Researcher: The target is a type II toxin-antitoxin system HicA family toxin from Chloroflexota.

Target sequence: MSKKPEKTFALIFEKPDRNDIDWDDFITLLIYLGASIRQQGGSAHGIKLRNEYAVFHKPHPGHTLYQADLKRIRRFFTNAAIKKVEK

Starting minibinder: GYKIKIIILIIIIKIVKFIQQIFFPLLDEVSEEIKKEKKKSKHGKKSKKFKKLKKKQKIIEYIIEFLSYLLTQLEDALDELKEEEKKENQ

In silico complex, binder last:
Amino acid sequence: MSKKPEKTFALIFEKPDRNDIDWDDFITLLIYLGASIRQQGGSAHGIKLRNEYAVFHKPHPGHTLYQADLKRIRRFFTNAAIKKVEK
Amino acid sequence: GYKIKIIILIIIIKIVKFIQQIFFPLLDEVSEEIKKEKKKSKHGKKSKKFKKLKKKQKIIEYIIEFLSYLLTQLEDALDELKEEEKKENQ
Repeated sequence: MSKKPEKTFALIFEKPDRNDIDWDDFITLLIYLGASIRQQGGSAHGIKLRNEYAVFHKPHPGHTLYQADLKRIRRFFTNAAIKKVEK
Repeated sequence: GYKIKIIILIIIIKIVKFIQQIFFPLLDEVSEEIKKEKKKSKHGKKSKKFKKLKKKQKIIEYIIEFLSYLLTQLEDALDELKEEEKKENQ
């Protein structure tokens, strides 16, 4: 069901910013990379990846990442030293 | 100049990240204690300790979300300063 992690990672870094990246695919990618994910109150999700911490909100209504969050997501991956995702 | 402002902002960001790193493990600890306390109330009764832990959990979650917001503002400001420095050096 979920897109392969390497594809999701590529889409997140694609320009121009996409509006069709699925939240569940993002979560699948994070789990693949070894992140710890905690659903906090409401739509907030606390995420730890390596030594980086961030909070992202699950979209509602809808199911795709907010375009406004893509810069933050890319910065989170870069700060966590994730440069590429292997198949 | 821009170099000094950039250095100061990087230091501030590191300090805020360090503070955030304290609260994420603390949230994990509180959440684990809540899980243990929930087991003790097998008959559906919520203890006074459980209610205190839930309140503490909510406060820590709020702090983490605030720090996340603050980091976003600081990192966006840093990006802007770096762009201004690049333009000046052209």

All structures and binding outcomes here are computer predictions, not measurements.

The binder's P25, in helix 1, has no steady contact with the target. What does P25D do?

Modeller: It brings a predicted gain and becomes the running best. The aspartate only grazes target Y53, so contacts explain little. Removing a proline, which disrupts backbone hydrogen bonding, may steady the helix.

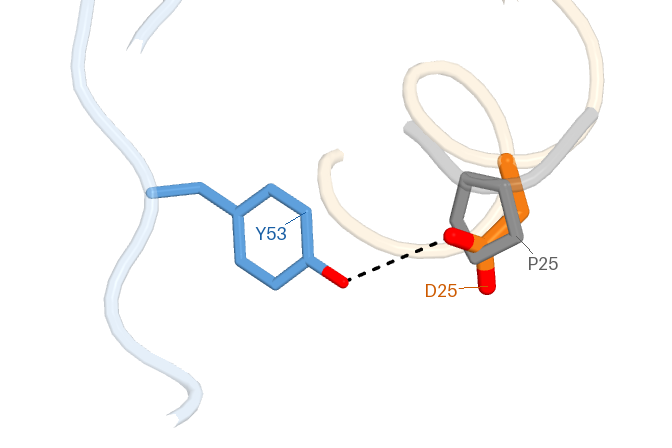
P25D beside target Y53, with the old side chain gray, the new one orange and the target blue. Dashes in these pictures mark polar contacts in a single prediction; only those that persist from model to model count as bonds in the text.

Researcher: In binder helix 2, T72 rests against target R72. How does T72V fare?

Modeller: The calculation strongly disfavors it and finds no reliable binding arrangement. Valine is about threonine's size but lacks the hydroxyl, so polarity may matter beside that arginine.

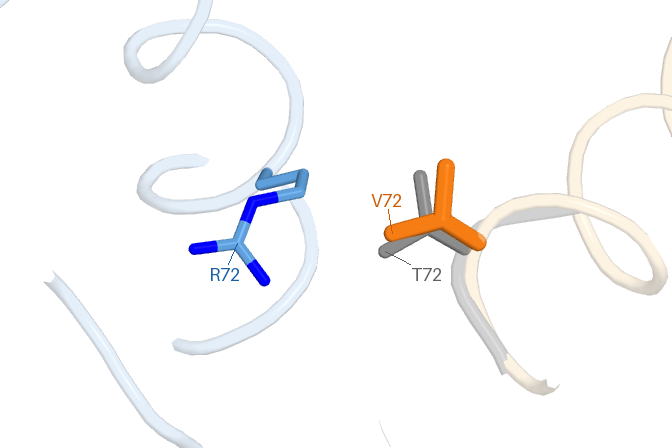
T72V laid onto the earlier design's pose, beside target R72.

Researcher: Binder D79 forms salt bridges with target K71 and R75. What about D79F?

Modeller: The modelled interaction gets much weaker, and the binder's placement becomes uncertain. Phenylalanine cannot supply the negative charge that this basic target helix probably needs.

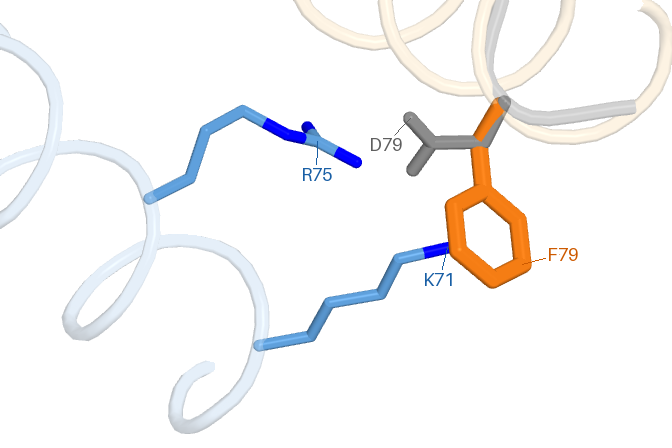
D79F overlaid on the earlier pose, with target K71 and R75.

Researcher: Suppose D79I replaces that same aspartate, together with Q21V. Binder Q21 hydrogen-bonds to the backbone of target N51 and lies against target Y53.

Modeller: That is a large predicted loss, with no dependable structure. It fits a need for charge at binder position 79, though losing the glutamine could also contribute.

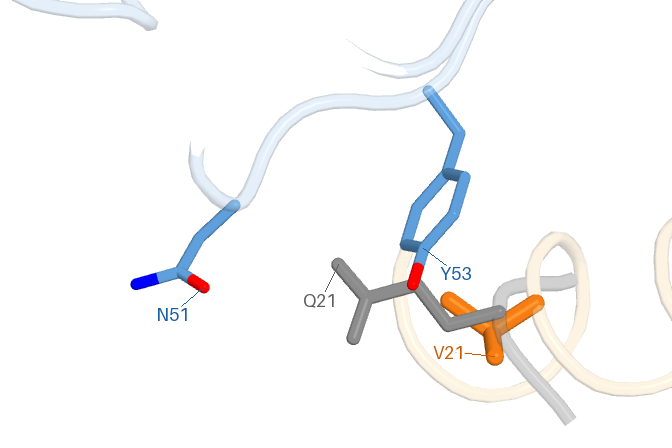
Q21V with target N51 and Y53.

Researcher: E65D shortens a helix 2 side chain that hydrogen-bonds to target H57. What follows?

Modeller: It is heavily disfavored by the calculation, which cannot place the binder with confidence. The charge is unchanged, so glutamate's extra reach is probably what counts.

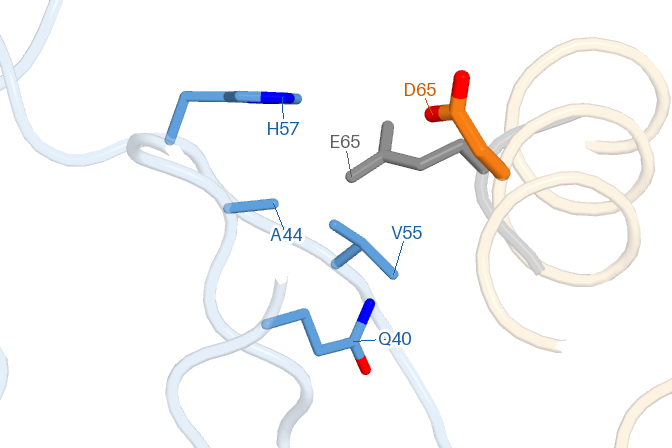
E65D superimposed on the earlier pose, among target Q40, A44, V55 and H57.

Researcher: And L27M, where the helix 1 leucine sits against target R38 and Q40?

Modeller: Predicted binding falls sharply, and no clear complex emerges. Perhaps the longer, more flexible methionine fits poorly here, but there are no contacts to confirm that.

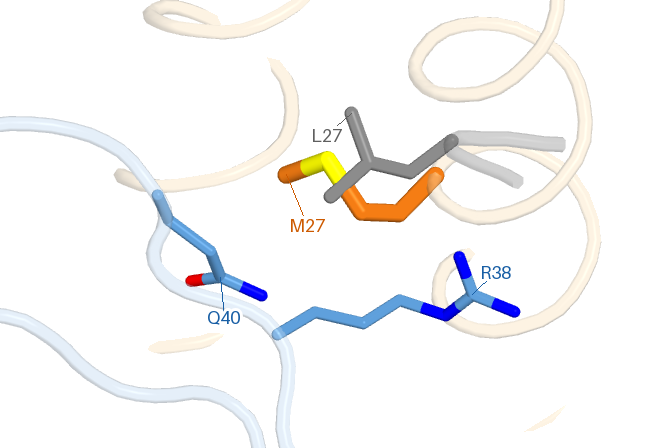
L27M beside target R38 and Q40.

Researcher: Target R38 forms a salt bridge with binder D28 and a hydrogen bond with binder S31. What happens with D28E and S31E together?

Modeller: The modelled interaction weakens greatly. Yet both glutamates form salt bridges with target R38, and binder E75 gains a hydrogen bond to target N79, while binder Q21 loses its bond to target N51. These contacts don't explain so large a drop.

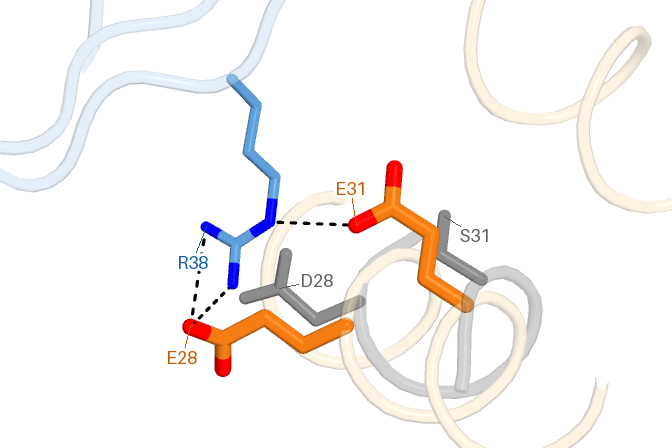
D28E and S31E around target R38.

Researcher: What if D28N alone changes that salt-bridging aspartate?

Modeller: A large predicted loss results, without a trustworthy pose. Asparagine has a similar shape but no charge, suggesting that this version of the binder relies on pairing with target R38.

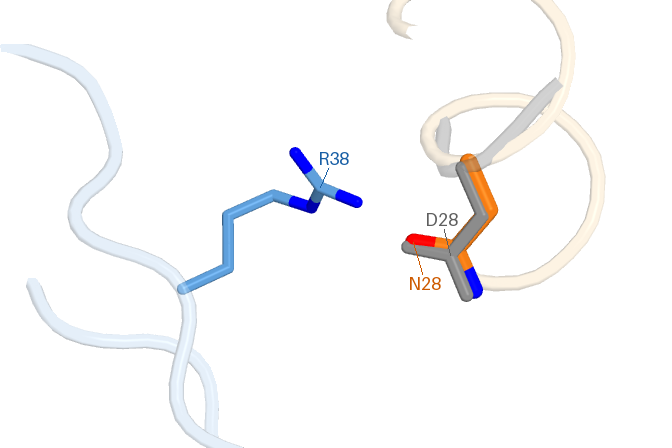
D28N placed on the earlier pose, next to target R38.

Researcher: Binder E61, in helix 2, touches target Q40 and hydrogen-bonds to the backbone of target G41. How does E61D compare?

Modeller: The calculation ranks it far below the running best, which still carries only P25D. The aspartate keeps touching target Q40 but loses the backbone bond, presumably for lack of reach. Binder Q21 also lets go of target N51.

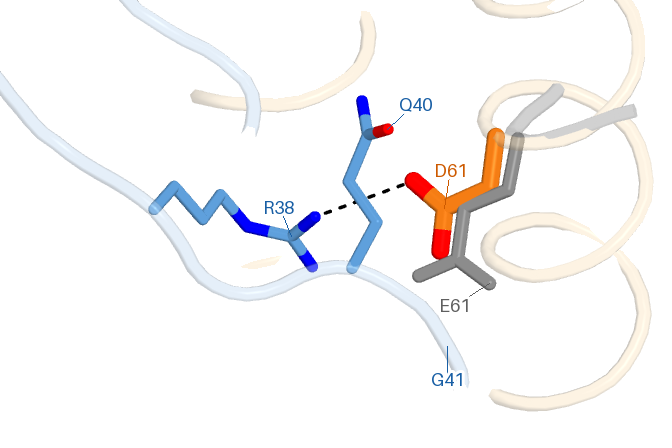
E61D with target R38, Q40 and G41.

Researcher: Take Q20W with S31Y. In helix 1, Q20 just brushes target Y53, and S31 has its hydrogen bond to target R38.

Modeller: This mutant is strongly disfavored, with no convincing placement in the model. Either bulky ring might crowd the interface, and their effects cannot be separated.

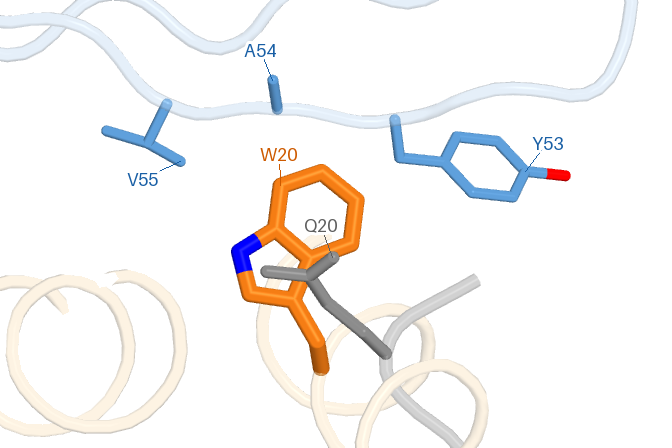
Q20W near target Y53, A54 and V55.

Researcher: In helix 2, I64 lightly contacts target Q40 and V55, while E75 lies against target R75 in a salt bridge. What do I64G and E75T do?

Modeller: They weaken the modelled interaction. Threonine still meets target R75, but with a hydrogen bond in place of the charge pair. Elsewhere, binder Q20 gains a bond to the target's backbone while binder Q21 and E61 lose theirs. The missing charge or glycine's tendency to loosen helices could be responsible.

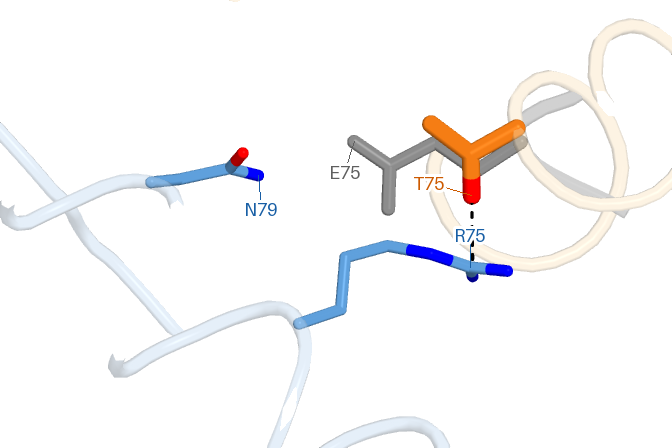
E75T beside target R75 and N79.

Researcher: Now Q20F with E61D, changing the glutamine that skims target Y53 and the glutamate that reaches target Q40 and G41?

Modeller: The pair is favored by the calculation and joins P25D in the running best. Binder F20 settles against target Y53 and A54, and binder F24 picks up target I47. Binder D61 makes only faint contact, and binder Q21 and S31 lose their hydrogen bonds. Since E61D alone is a large predicted loss, Q20F earns the credit, probably because its ring covers the target strand better.

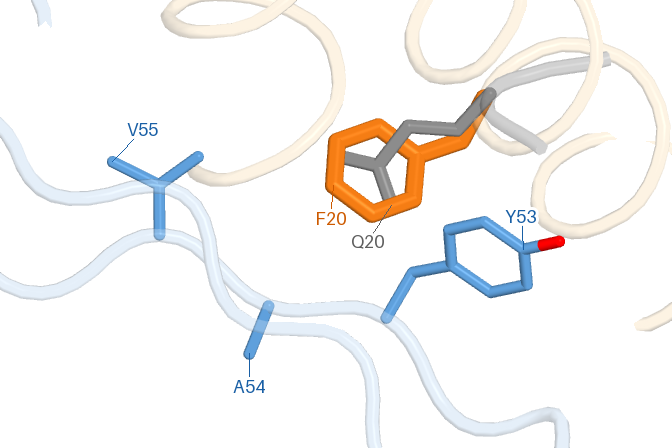
Q20F with target Y53, A54 and V55.

Researcher: What about L27A and F66I? The leucine leans on target R38 and Q40, whereas F66, in binder helix 2, has no lasting target contact.

Modeller: The modelled interaction gets stronger, and both mutations are carried forward. Binder A27 scarcely reaches target R38, and binder I66 stays out of the interface. However, binder D61 now forms a salt bridge with target R38 and presses on target Q40, which also gains a hydrogen bond from binder E65. Alanine may make room for these contacts, though F66I could contribute.

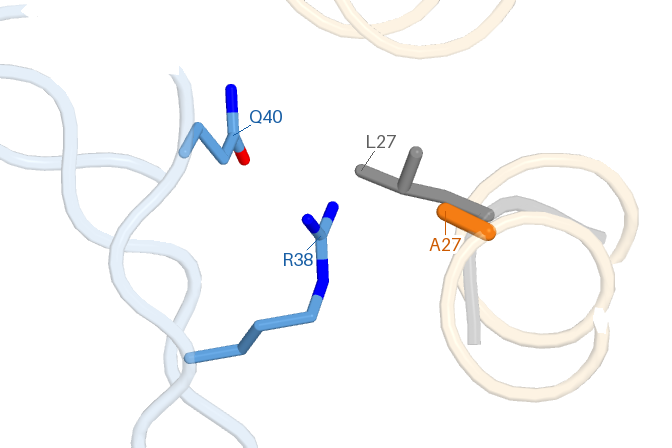
L27A next to target R38 and Q40.

Researcher: Binder K17, in helix 1, has a salt bridge with target E52, and binder E65 hydrogen-bonds to target Q40 and H57. How does K17P with E65Q turn out?

Modeller: As a steep predicted loss. Proline only grazes target N51 and Y53, and glutamine rests on target A44 and V55 without the former hydrogen bonds. Binder D25 also loses the bonds it has by now formed with target K48 and Y53. Lost charges and a proline-distorted helix are both plausible causes.

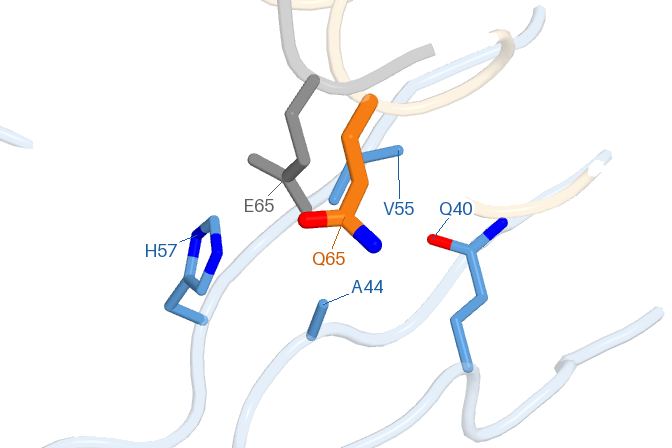
E65Q among target Q40, A44, V55 and H57.

Researcher: In the running best, D28 forms salt bridges with target R38 and K48. What does D28M change?

Modeller: Predicted binding stays about level, and the mutation is not kept. Methionine gives up both bridges and merely brushes target S36, while binder F20 adds contact with target V55. Unlike with D28N earlier, the charge seems dispensable, perhaps because binder D61 and D25 now pair with those same basic residues.

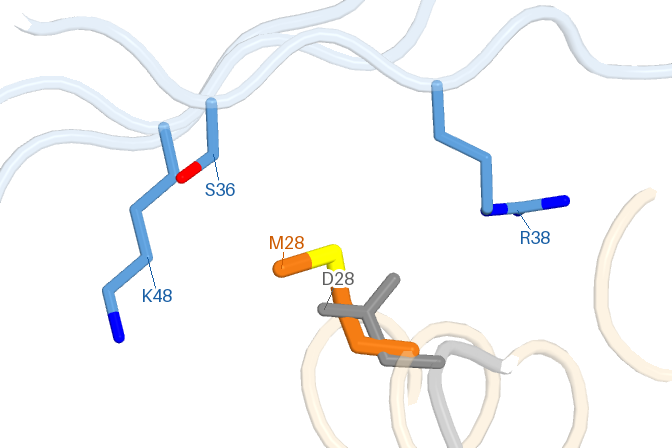
D28M with target S36, R38 and K48.

Researcher: Consider F20D with D25I. Binder F20 covers target Y53 and A54, while binder D25 pairs with target K48 and both touches and hydrogen-bonds to target Y53.

Modeller: The calculation disfavors that. Binder D20 hardly meets the tyrosine, I25 has no steady partner, and binder F24 trades target I47 and K48 for A54. The site seems to prefer the ring and the acid where they were, though neither mutation is isolated.

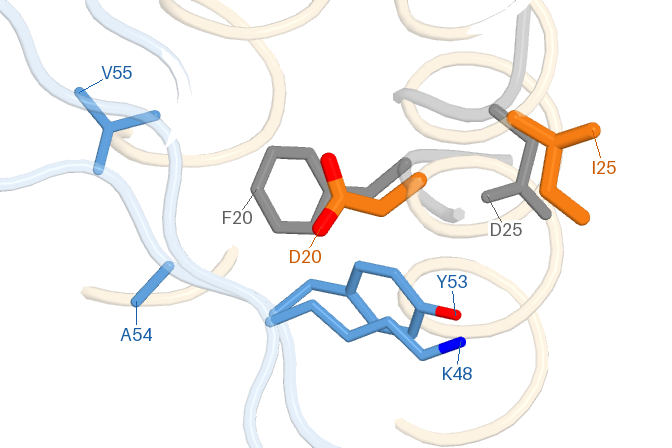
F20D and D25I near target K48, Y53, A54 and V55.

Researcher: And D25E at that same aspartate, along with Q21K, where the glutamine lies against target Y53?

Modeller: There is little predicted change, so the running best stands. Lysine still touches the tyrosine and glutamate keeps the aspartate's contacts, although binder F24 and D28 lose hold of target K48. Either acid appears to serve at binder position 25.

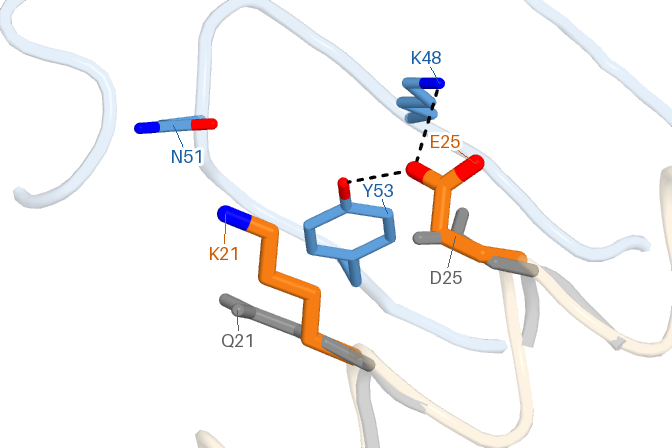
D25E and Q21K beside target K48, N51 and Y53.

Researcher: Binder F24 spans target G46, I47, K48 and Y53, and binder A27 is just within reach of target R38. What of F24M with A27Y?

Modeller: The modelled interaction gets weaker. Methionine contacts target G46, Y53 and V55, and the new tyrosine lies on target Q40. Binder D25 and D28 lose their salt bridges to target K48, as does binder D61 to target R38. Removing one ring or adding the other may displace those basic side chains.

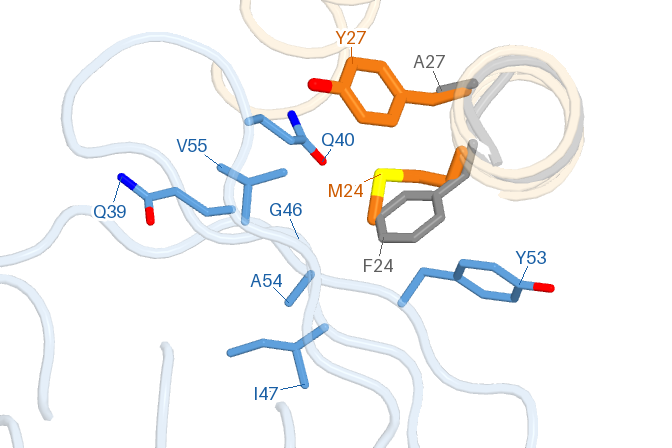
F24M and A27Y with target residues including Q40, G46, I47, Y53 and V55.

Researcher: Which design is best overall?

Modeller: The one carrying Q20F, P25D, L27A, E61D and F66I. The calculation favors it far above the start and predicts its interface confidently.

Its sequence: GYKIKIIILIIIIKIVKFIFQIFFDLADEVSEEIKKEKKKSKHGKKSKKFKKLKKKQKIIDYIIEILSYLLTQLEDALDELKEEEKKENQ

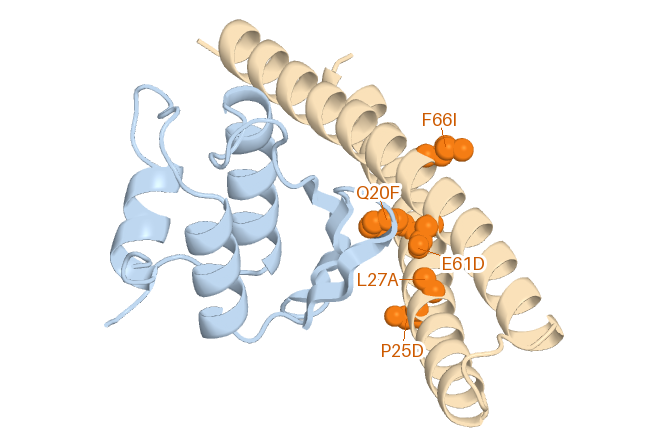
The final complex, with the target pale blue, the binder pale orange and the side chains that differ from the start as orange spheres.

Researcher: So what does this target want from a binder?

Modeller: The predictions favor aromatic packing on its strands and acids facing its basic residues. In binder helix 1, that means F20 and F24 around target Y53, an acid at position 25 for target K48, and K17 opposite target E52. Binder D28 adds salt bridges but appears replaceable in the final design.

In binder helix 2, they favor D61 toward target R38, given F20 and a small residue at binder position 27, and the full length of E65 toward target Q40 and H57. Polar binder T72 meets target R72, while binder E75, D76 and D79 form an acidic patch against target K71 and R75.

The predictions argue against hydrophobic replacements at binder positions 72 and 79, shortening E65, and methionine at 27. Less certainly, because those mutations come in pairs, they also discourage tyrosine at 27 and adding proline or glycine within the helices.